Client: How does a nanobody hold a surface where greasy side chains lie among charges and polar loops? That is the problem at this site on guanylate kinase from Eubacteriales.

The target sequence is: MNKLICLMGKSCTGKDTIYKRLVADKELNLNILVPYTTRPIRKNELSGIEYHFVSEEEYEKFALEGAILEDRAYNTAHGIWRYFTIRDEQMISSDGNYIYIGTLEAYNKLKEKLGDDKVLPVYIEVDDSIRIDRAVRREHKQAEPKFVEMCRRFLADTEDFSDENLEAAGIKDRFRNEDLDECLSEVKAYIVRNTIGHQG

The starting nanobody is: QVQLQESGGGLVQAGGSLRLSCAASGNIEDLAMIGWYRQAPGKEREFVAAIGYNSNTNYADSVKGRFTISRDNAKNTVYLQMNSLKPEDTAVYYCASWFGTYWGQGTQVTVSS

Co-folded model of the target and the binder:
């Protein structure tokens, strides 16, 4: 593995669209990394996209096989939820570039385990006024809108990606997604300049 | 508008093989990653395998070593080669675009003991 690109951002920043565009870019030639979790899958989630949703027994099997690269565990009202990355020997032994979409905490753990020179953060941001407008519009389109849950997620994202937490994680560059094509062009240029000489 | 059409399902004896095809059309970013999912009667839909545009793959643990996903980008077609089939592989198999925005109608796979 040459670089692991860590795509991050609050909800409704357009990070999922940017992620799709980056993965589809033949010049970047990125390999997708999908992390694992034992938390229950949510109604609108698909395994193999955001996470592989697995059982605690499957986690224990991976742990016994020595396949876990990093993990985190949280004691919740519903039991212990684990988040982890599986060691792919091809990923570790190859010169390819990888991308995942994830949390700031996952980025910090992967940076600690792999080294600062192996991880490349891409933080997408949008003004909160634009982000909340997008969130409300998206919620109106749902069969059963849940505005209280939308507000809770908006506030949770604000705390998770606070300026303090971003600074502590060493996030120096932020990519503003006011115009998708401009943002994508800047992100692509950043990835290219930090992965020069390696094509997956 | 993305369209996905599965084919290749059928009846097969345990230990046999089938190859599923997913013919796709639509915008390149929605087709950048295509996955196979399956749903047995009375069960929740589960992930089987996914493949990206550069042929990077992800598999559910239950199918690793038995199933192989591949794609032909010139034909916009994704394949699922299913070997060493077991009765528990019996399900309707769906192909889906990234984030589950678009789904095929499904193809039935039945594995007899």
């Amino acid at each position: 593995m040459n670089k692991l690109i860590c795509l991050m951002g609050k909800s409704c920043t357009g990070k999922d669209t940017i992620y799709k565009r980056l993965v589809a870019d033949k010049e970047l030639n990125l390999n997708i990394l999908v992390p694992y979790t034992t938390r229950p899958i949510r109604k609108n989630e698909l395994s193999g996209i955001e996470y592989h949703f697995v059982s605690e027994e499957e986690y224990e099997k991976f742990a016994l096989e020595g396949a876990i690269l990093e993990d985190r565990a949280y004691n919740t009202a519903h039991g212990i939820w684990r988040y982890f990355t599986i060691r792919d020997e091809q990923m570790i032994s190859s010169d390819g570039n990888y991308i995942y979409i994830g949390t700031l905490e996952a980025y910090n753990k992967l940076k600690e385990k792999l080294g600062d020179d192996k991880v490349l953060p891409v933080y997408i941001e949008v003004d909160d006024s634009i982000r909340i407008d997008r969130a409300v519009r998206r919620e109106h389109k749902q069969a059963e809108p849940k505005f209280v849950e939308m507000c809770r997620r908006f506030l949770a994202d604000t705390e998770d990606f606070s300026d303090e937490n971003l600074e502590a994680a060493g996030i120096k560059d932020r990519f503003r997604n006011e115009d998708l094509d401009e943002c994508l062009s800047e992100v692509k240029a950043y990835i290219v300049r930090n992965t020069i000489g390696h094509q997956g | 508008q993305v369209q996905l059409q599965e084919s290749g399902g059928g009846l097969v004896q345990a230990g046999g093989s089938l190859r599923l095809s997913c013919a796709a059309s639509g915008n390149i970013e929605d087709l950048a990653m295509i996955g196979w999912y399956r749903q047995a009667p009375g069960k929740e839909r589960e992930f089987v395998a996914a493949i990206g545009y550069n042929s990077n793959t992800n598999y559910a643990d239950s199918v690793k070593g038995r199933f192989t996903i591949s794609r032909d980008n010139a034909k916009n077609t994704v394949y699922l080669q299913m070997n060493s089939l077991k009765p528990e592989d019996t399900a309707v198999y769906y192909c889906a675009s990234w984030f589950g925005t678009y789904w095929g109608q499904g193809t039935q796979v039945t594995v007899s003991s």

Consultant: It has to cover the nonpolar parts without stranding polar groups away from water. Every structure here is computed, and every verdict on binding comes from a prediction about the interface, not a measurement. Numbering runs sequentially along each chain, with no antibody scheme.

Client: The first round is N56D, in CDR2. What happens?

Consultant: It is predicted to diminish binding. The binder's Asn56 rests against the target's Asn31. Aspartate keeps the shape but trades a hydrogen-bond donor for a charge, which may suit that spot poorly. The variant has no reliable pose, so its contacts are unknown.

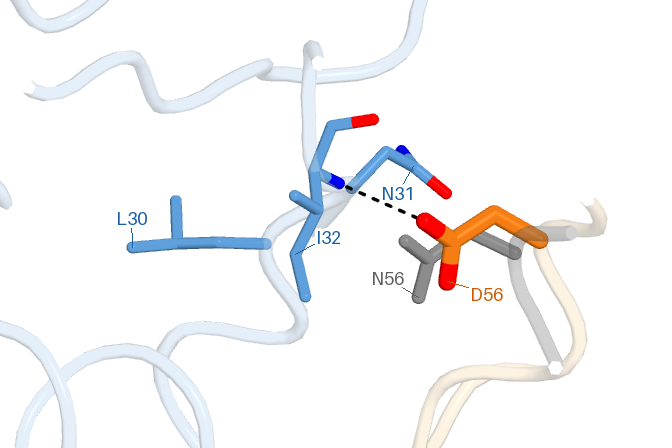
N56D near the target's Leu30, Asn31 and Ile32, with the old side chain gray, the new one orange and target residues blue. Each close-up shows one of several predicted models, with close polar atoms joined by dashes; some don't hold up in repeat predictions, and the text doesn't count them.

Client: What about D30Y, in CDR1?

Consultant: The mutation is predicted to be deleterious. The binder's Asp30 forms a salt bridge with the target's Lys20, which neutral tyrosine cannot do. That loss may matter, though the variant's placement is too uncertain to tell.

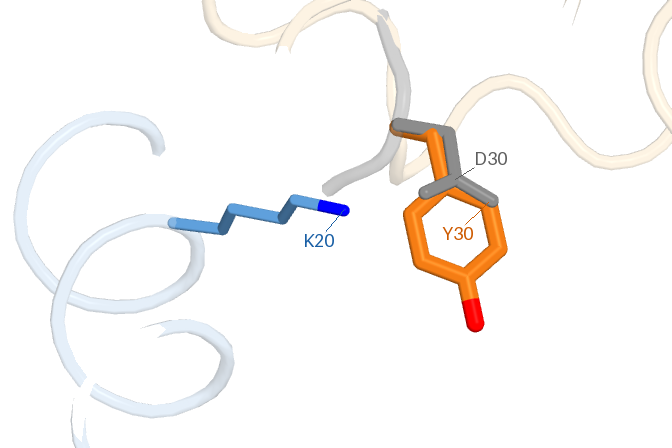
D30Y beside the target's Lys20, with the variant laid onto the earlier design's pose.

Client: And N58S, in CDR2?

Consultant: This is predicted to diminish binding. The binder's Asn58 only grazes the target's Val34 and His52, and the serine variant has no dependable pose. The contacts do not explain the result.

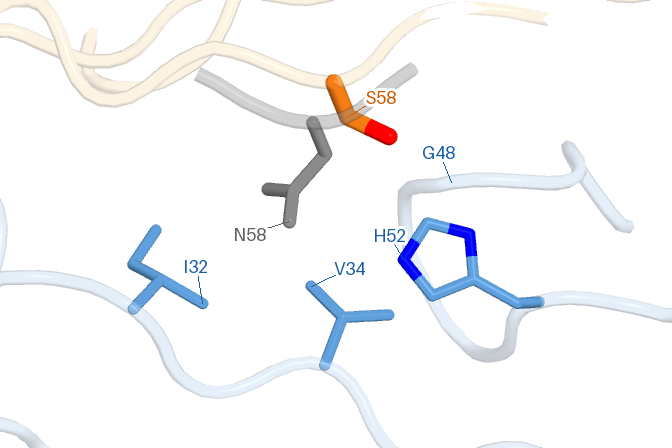
N58S with the target's Ile32, Val34, Gly48 and His52.

Client: How does M33W, in CDR1, fare?

Consultant: It is predicted to boost binding, and becomes the running best. Both methionine and tryptophan lie against the target's Ile32. The partner is unchanged, but the broad, rigid indole plausibly covers this nonpolar patch more fully.

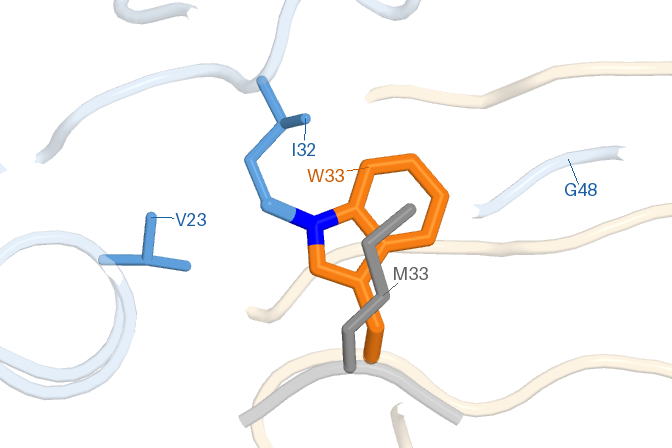
M33W with the target's Val23, Ile32 and Gly48.

Client: What does W33R do at that position?

Consultant: Arginine is predicted to be strongly deleterious. The binder's Trp33 sits on the target's Ile32, whereas the variant cannot be placed with confidence. A charged group probably makes a poor cover for hydrocarbon. Trp33 stays.

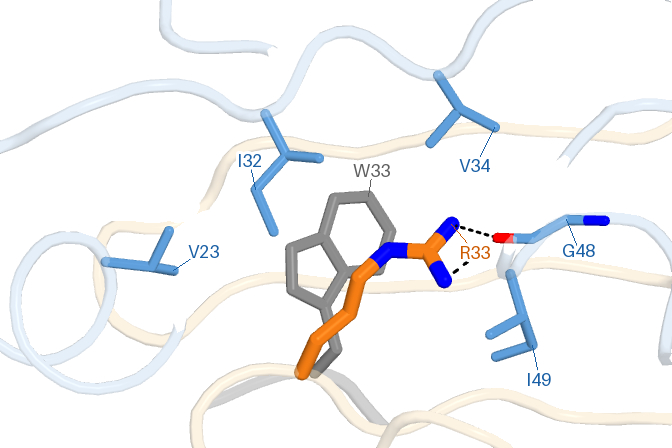
W33R with the target's Val23, Ile32, Val34, Gly48 and Ile49.

Client: What comes of N54L, in CDR2?

Consultant: It is predicted to diminish binding. The binder's Asn54 touches and hydrogen bonds to the target's Asn29. Leucine leans on the target's Lys26 and Asn29, but its side chain cannot make that bond, a likely cost on a polar loop. The binder's Trp98 also loses contact with the target's Tyr19.

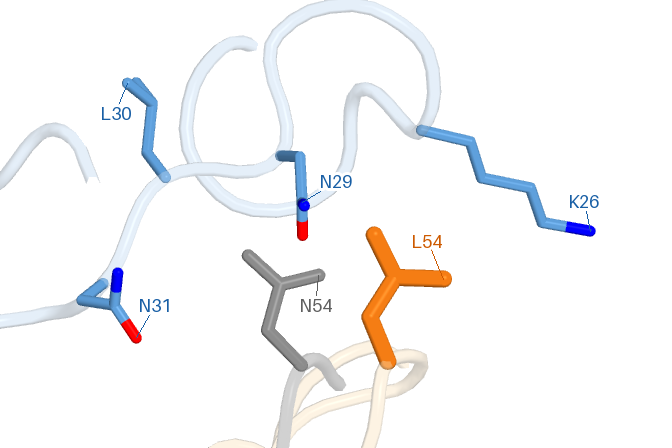
N54L with the target's Lys26, Asn29, Leu30 and Asn31.

Client: And F99K, in CDR3?

Consultant: That is predicted to be neutral, so the binder keeps Phe99, which lies on the target's Ile49. Lysine retains that contact and adds salt bridges to the target's Asp16 and Glu50, while the binder's Trp33 and Trp98 also reach Ile49. The cost of pulling charges out of water may cancel the gains.

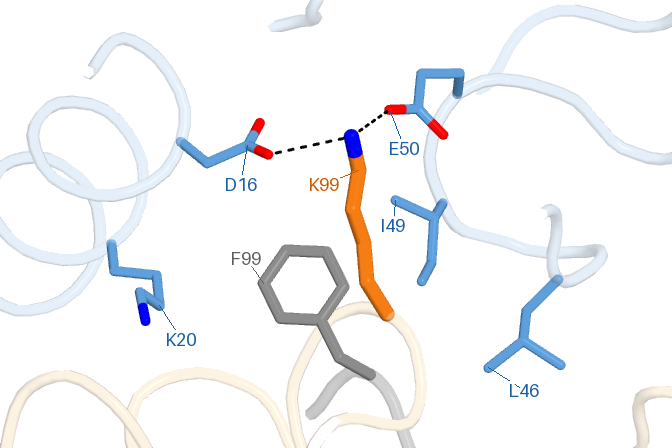
F99K with the target's Asp16, Lys20, Leu46, Ile49 and Glu50.

Client: Where does W33F leave things?

Consultant: Phenylalanine is predicted to be deleterious. It replaces the indole on the target's Ile32 with a smaller ring, and no trustworthy pose emerges. Being aromatic is apparently not enough; tryptophan's size or shape may count.

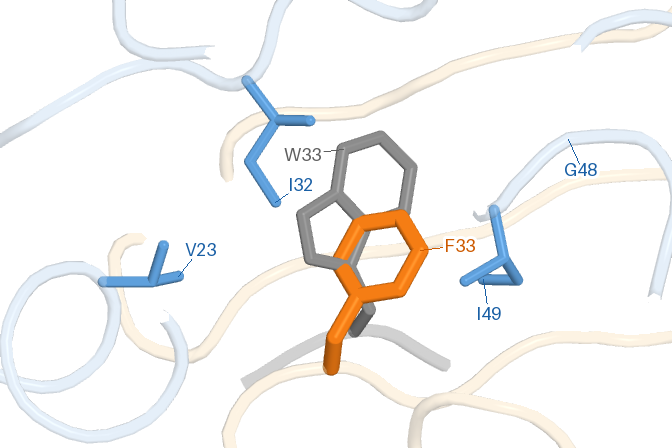
W33F with the target's Val23, Ile32, Gly48 and Ile49.

Client: What is the verdict on I28E, in CDR1?

Consultant: It is predicted to be beneficial, and joins Trp33 in the running best. The binder's Ile28 has no lasting target contact, while glutamate forms a salt bridge with the target's Lys26. The gain could come from that pairing or from removing an idle greasy side chain. It comes despite lost packing between the binder's Glu29 and the target's Arg21, and between the binder's Trp98 and the target's Tyr19.

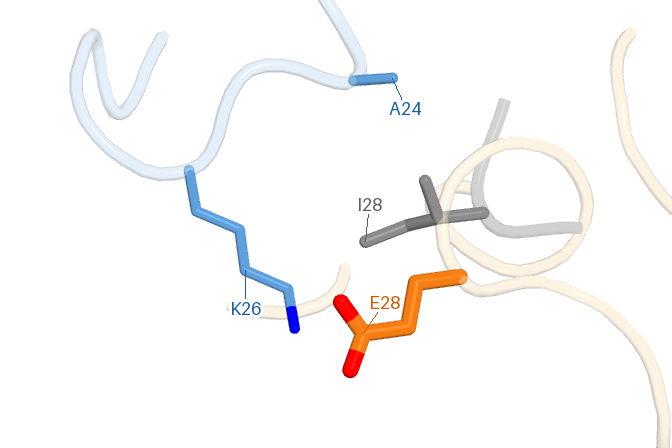
I28E with the target's Ala24 and Lys26.

Client: How about F99D?

Consultant: Binding is predicted to stay about the same, and Phe99 remains. The ring contacts the target's Lys20 and Ile49; aspartate gives up that packing for a salt bridge to Lys20. The binder's Asn56 gains a hydrogen bond to the target's Leu30 backbone, and its Trp98 picks up the target's Tyr19 and Ile32. With either charge tolerated, this position seems to have several ways of engaging its mixed surroundings.

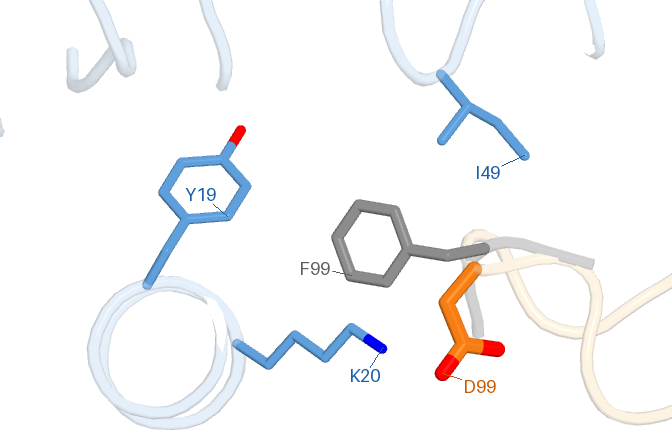
F99D with the target's Tyr19, Lys20 and Ile49.

Client: And Y59F, in CDR2?

Consultant: Removing the hydroxyl is predicted to be neutral. Either ring merely brushes the target's His52, so the hydroxyl appears to add little. The running best is unchanged.

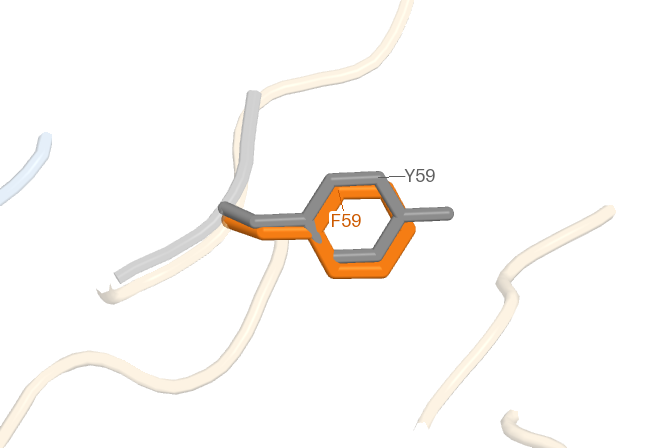
Y59F, with no target residue close enough to be drawn.

Client: What does E28P do?

Consultant: It is predicted to be neutral, and Glu28 is retained. Proline loses the salt bridge to the target's Lys26 and makes no steady contact, while the binder's Asn56 gains a hydrogen bond to the target's Leu30 backbone. So the bridge looks dispensable. Replacing isoleucine may be what matters, or proline may compensate by stiffening the loop.

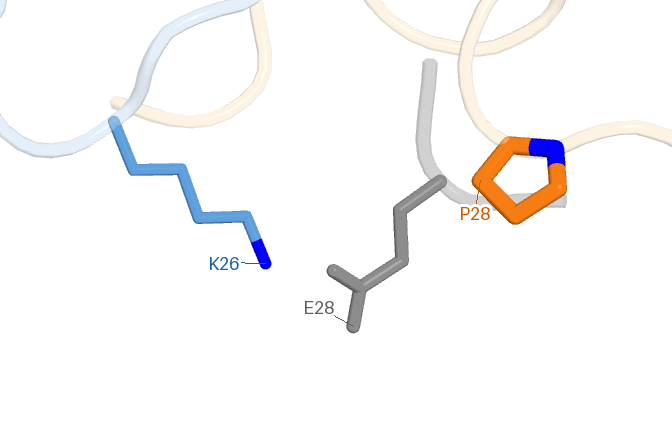
E28P beside the target's Lys26.

Client: What about T57S, in CDR2?

Consultant: This mutation is predicted to leave binding much as it is, and is not carried forward. The binder's Thr57 skims the target's Gln90, and serine has no consistent partner. The binder's Trp98 trades the target's Lys20 for Ile32 and Ile49, with no evident net effect.

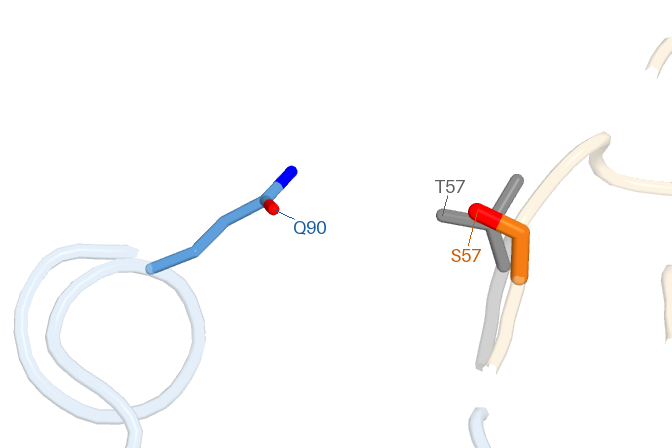
T57S beside the target's Gln90.

Client: How does N56V turn out?

Consultant: It is predicted to diminish binding sharply. In the running best, the binder's Asn56 both touches and hydrogen bonds to the target's Asn31; valine keeps only the touch. Gains elsewhere do not rescue it: the binder's Asp30 pairs with the target's Lys20, its Asn54 bonds to Asn31, and its Trp98 meets Tyr19. Taken with the aspartate result, this suggests a need for a neutral amide that can donate a hydrogen bond.

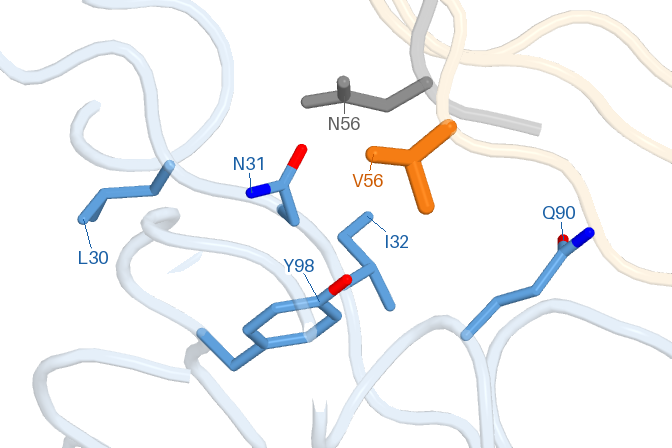
N56V with the target's Leu30, Asn31, Ile32, Gln90 and Tyr98.

Client: And W33R, now that the binder carries Glu28?

Consultant: It is predicted to be deleterious here too, though less severely. Tryptophan covers the target's Val23 and Ile32, while arginine reaches only Ile32. The binder's Trp98 gains the target's Tyr19 and Ile32, but that apparently cannot make up for exchanging a wide ring for a charged chain.

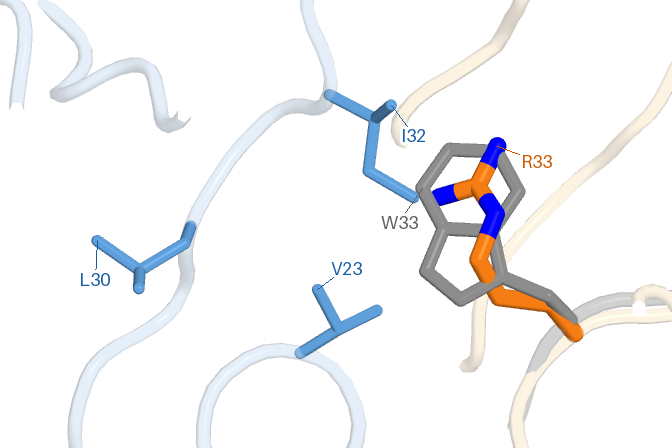
W33R with the target's Val23, Leu30 and Ile32.

Client: What happens with G52L, in CDR2?

Consultant: It is predicted to boost binding greatly, and enters the running best. The binder's Gly52 has no side chain and no steady contact. Leucine settles on the target's Val23 and Ile32, probably filling a nonpolar gap, as the binder's Trp33 leaves Ile32. Next door, the binder's Tyr53 now lies on the target's Ala24 and hydrogen bonds to the Asp25 backbone, and the binder's Trp98 gains the target's Arg21. These shifts may contribute to the benefit.

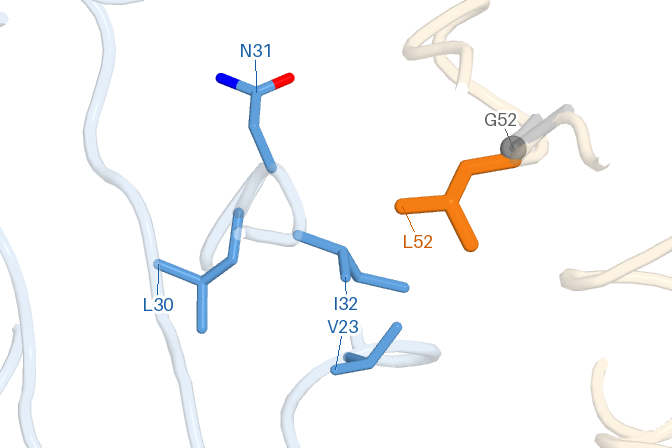
G52L with the target's Val23, Leu30, Asn31 and Ile32.

Client: And N54S?

Consultant: Serine is predicted to diminish binding. The binder's Asn54 hydrogen bonds to the target's Asn29 and the Leu30 backbone; serine hardly reaches them or Asn31. The binder's Tyr53 also loses its hold on the target's Ala24 and Asp25, although its Glu28 gains packing on the target's Lys26. Together with leucine, this implies that the position needs both reach and polarity.

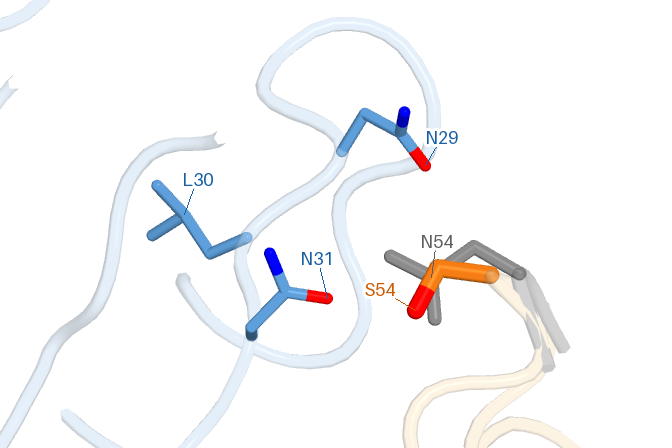
N54S with the target's Asn29, Leu30 and Asn31.

Client: What does F99I bring?

Consultant: The mutation is predicted to be deleterious. The binder's Phe99 now spans the target's Lys20, Val23 and Ile49, and isoleucine keeps only Lys20. The binder's Trp98 leaves the target's Arg21 and Ala24 for Ile49, and its Trp33 regains Ile32. Isoleucine may have neither the ring's span nor the salt bridges that compensate with lysine or aspartate, though those two are judged without Leu52.

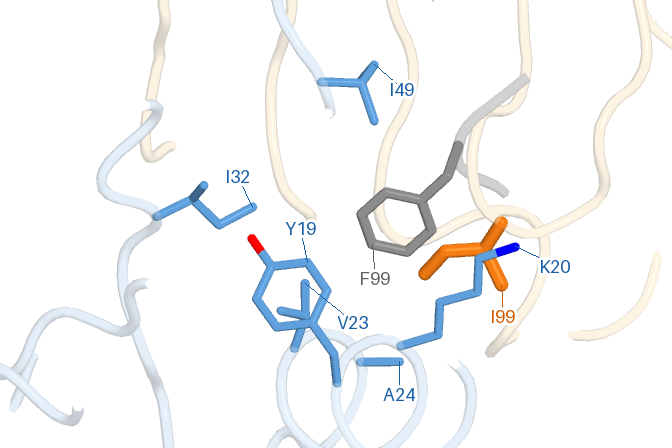
F99I with the target's Tyr19, Lys20, Val23, Ala24, Ile32 and Ile49.

Client: Which design is best overall?

Consultant: The one combining I28E, M33W and G52L. It is predicted to bind far better than the start, and its modelled interface is confident.

Its sequence is: QVQLQESGGGLVQAGGSLRLSCAASGNEEDLAWIGWYRQAPGKEREFVAAILYNSNTNYADSVKGRFTISRDNAKNTVYLQMNSLKPEDTAVYYCASWFGTYWGQGTQVTVSS

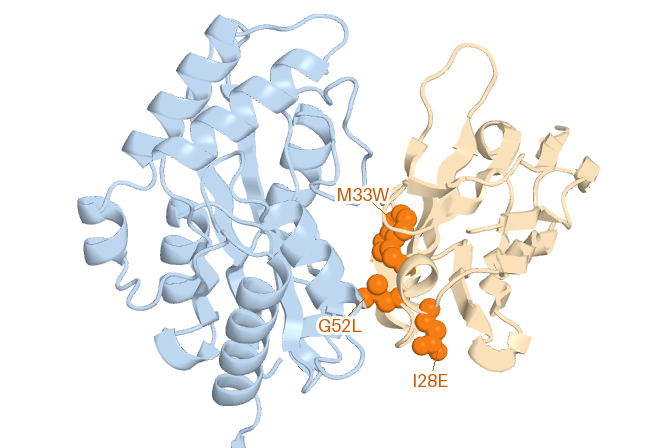
The whole final complex, with the target pale blue, the binder pale orange and the side chains that differ from the start as orange spheres.

Client: So what does this target want from a binder?

Consultant: The predictions favor a well-covered nonpolar center. The binder's Leu52 lies on the target's Val23 and Ile32, its Trp33 on Ile49, and its Phe99 on Lys20, Val23 and Ile49. Beside that, they favor asparagines at binder positions 54 and 56, hydrogen bonding along the target's stretch from Asn29 to Ile32.

The binder's Tyr53 and Trp98 flank the target's Ala24, while its framework residues Tyr37, Phe47 and Trp103 cover the loop around the target's Leu46, though no mutation tests these. The binder's Glu28 and Glu29 pair with the target's Lys26 and Arg21, but proline serves equally at 28, and new salt bridges at 99 bring no predicted gain.

On the binder, the predictions argue against arginine or a smaller ring at 33, isoleucine at 99, and greasy, shortened or charged replacements for the two bonding asparagines. They also favor keeping Asp30 over tyrosine and Asn58 over serine, for less certain reasons.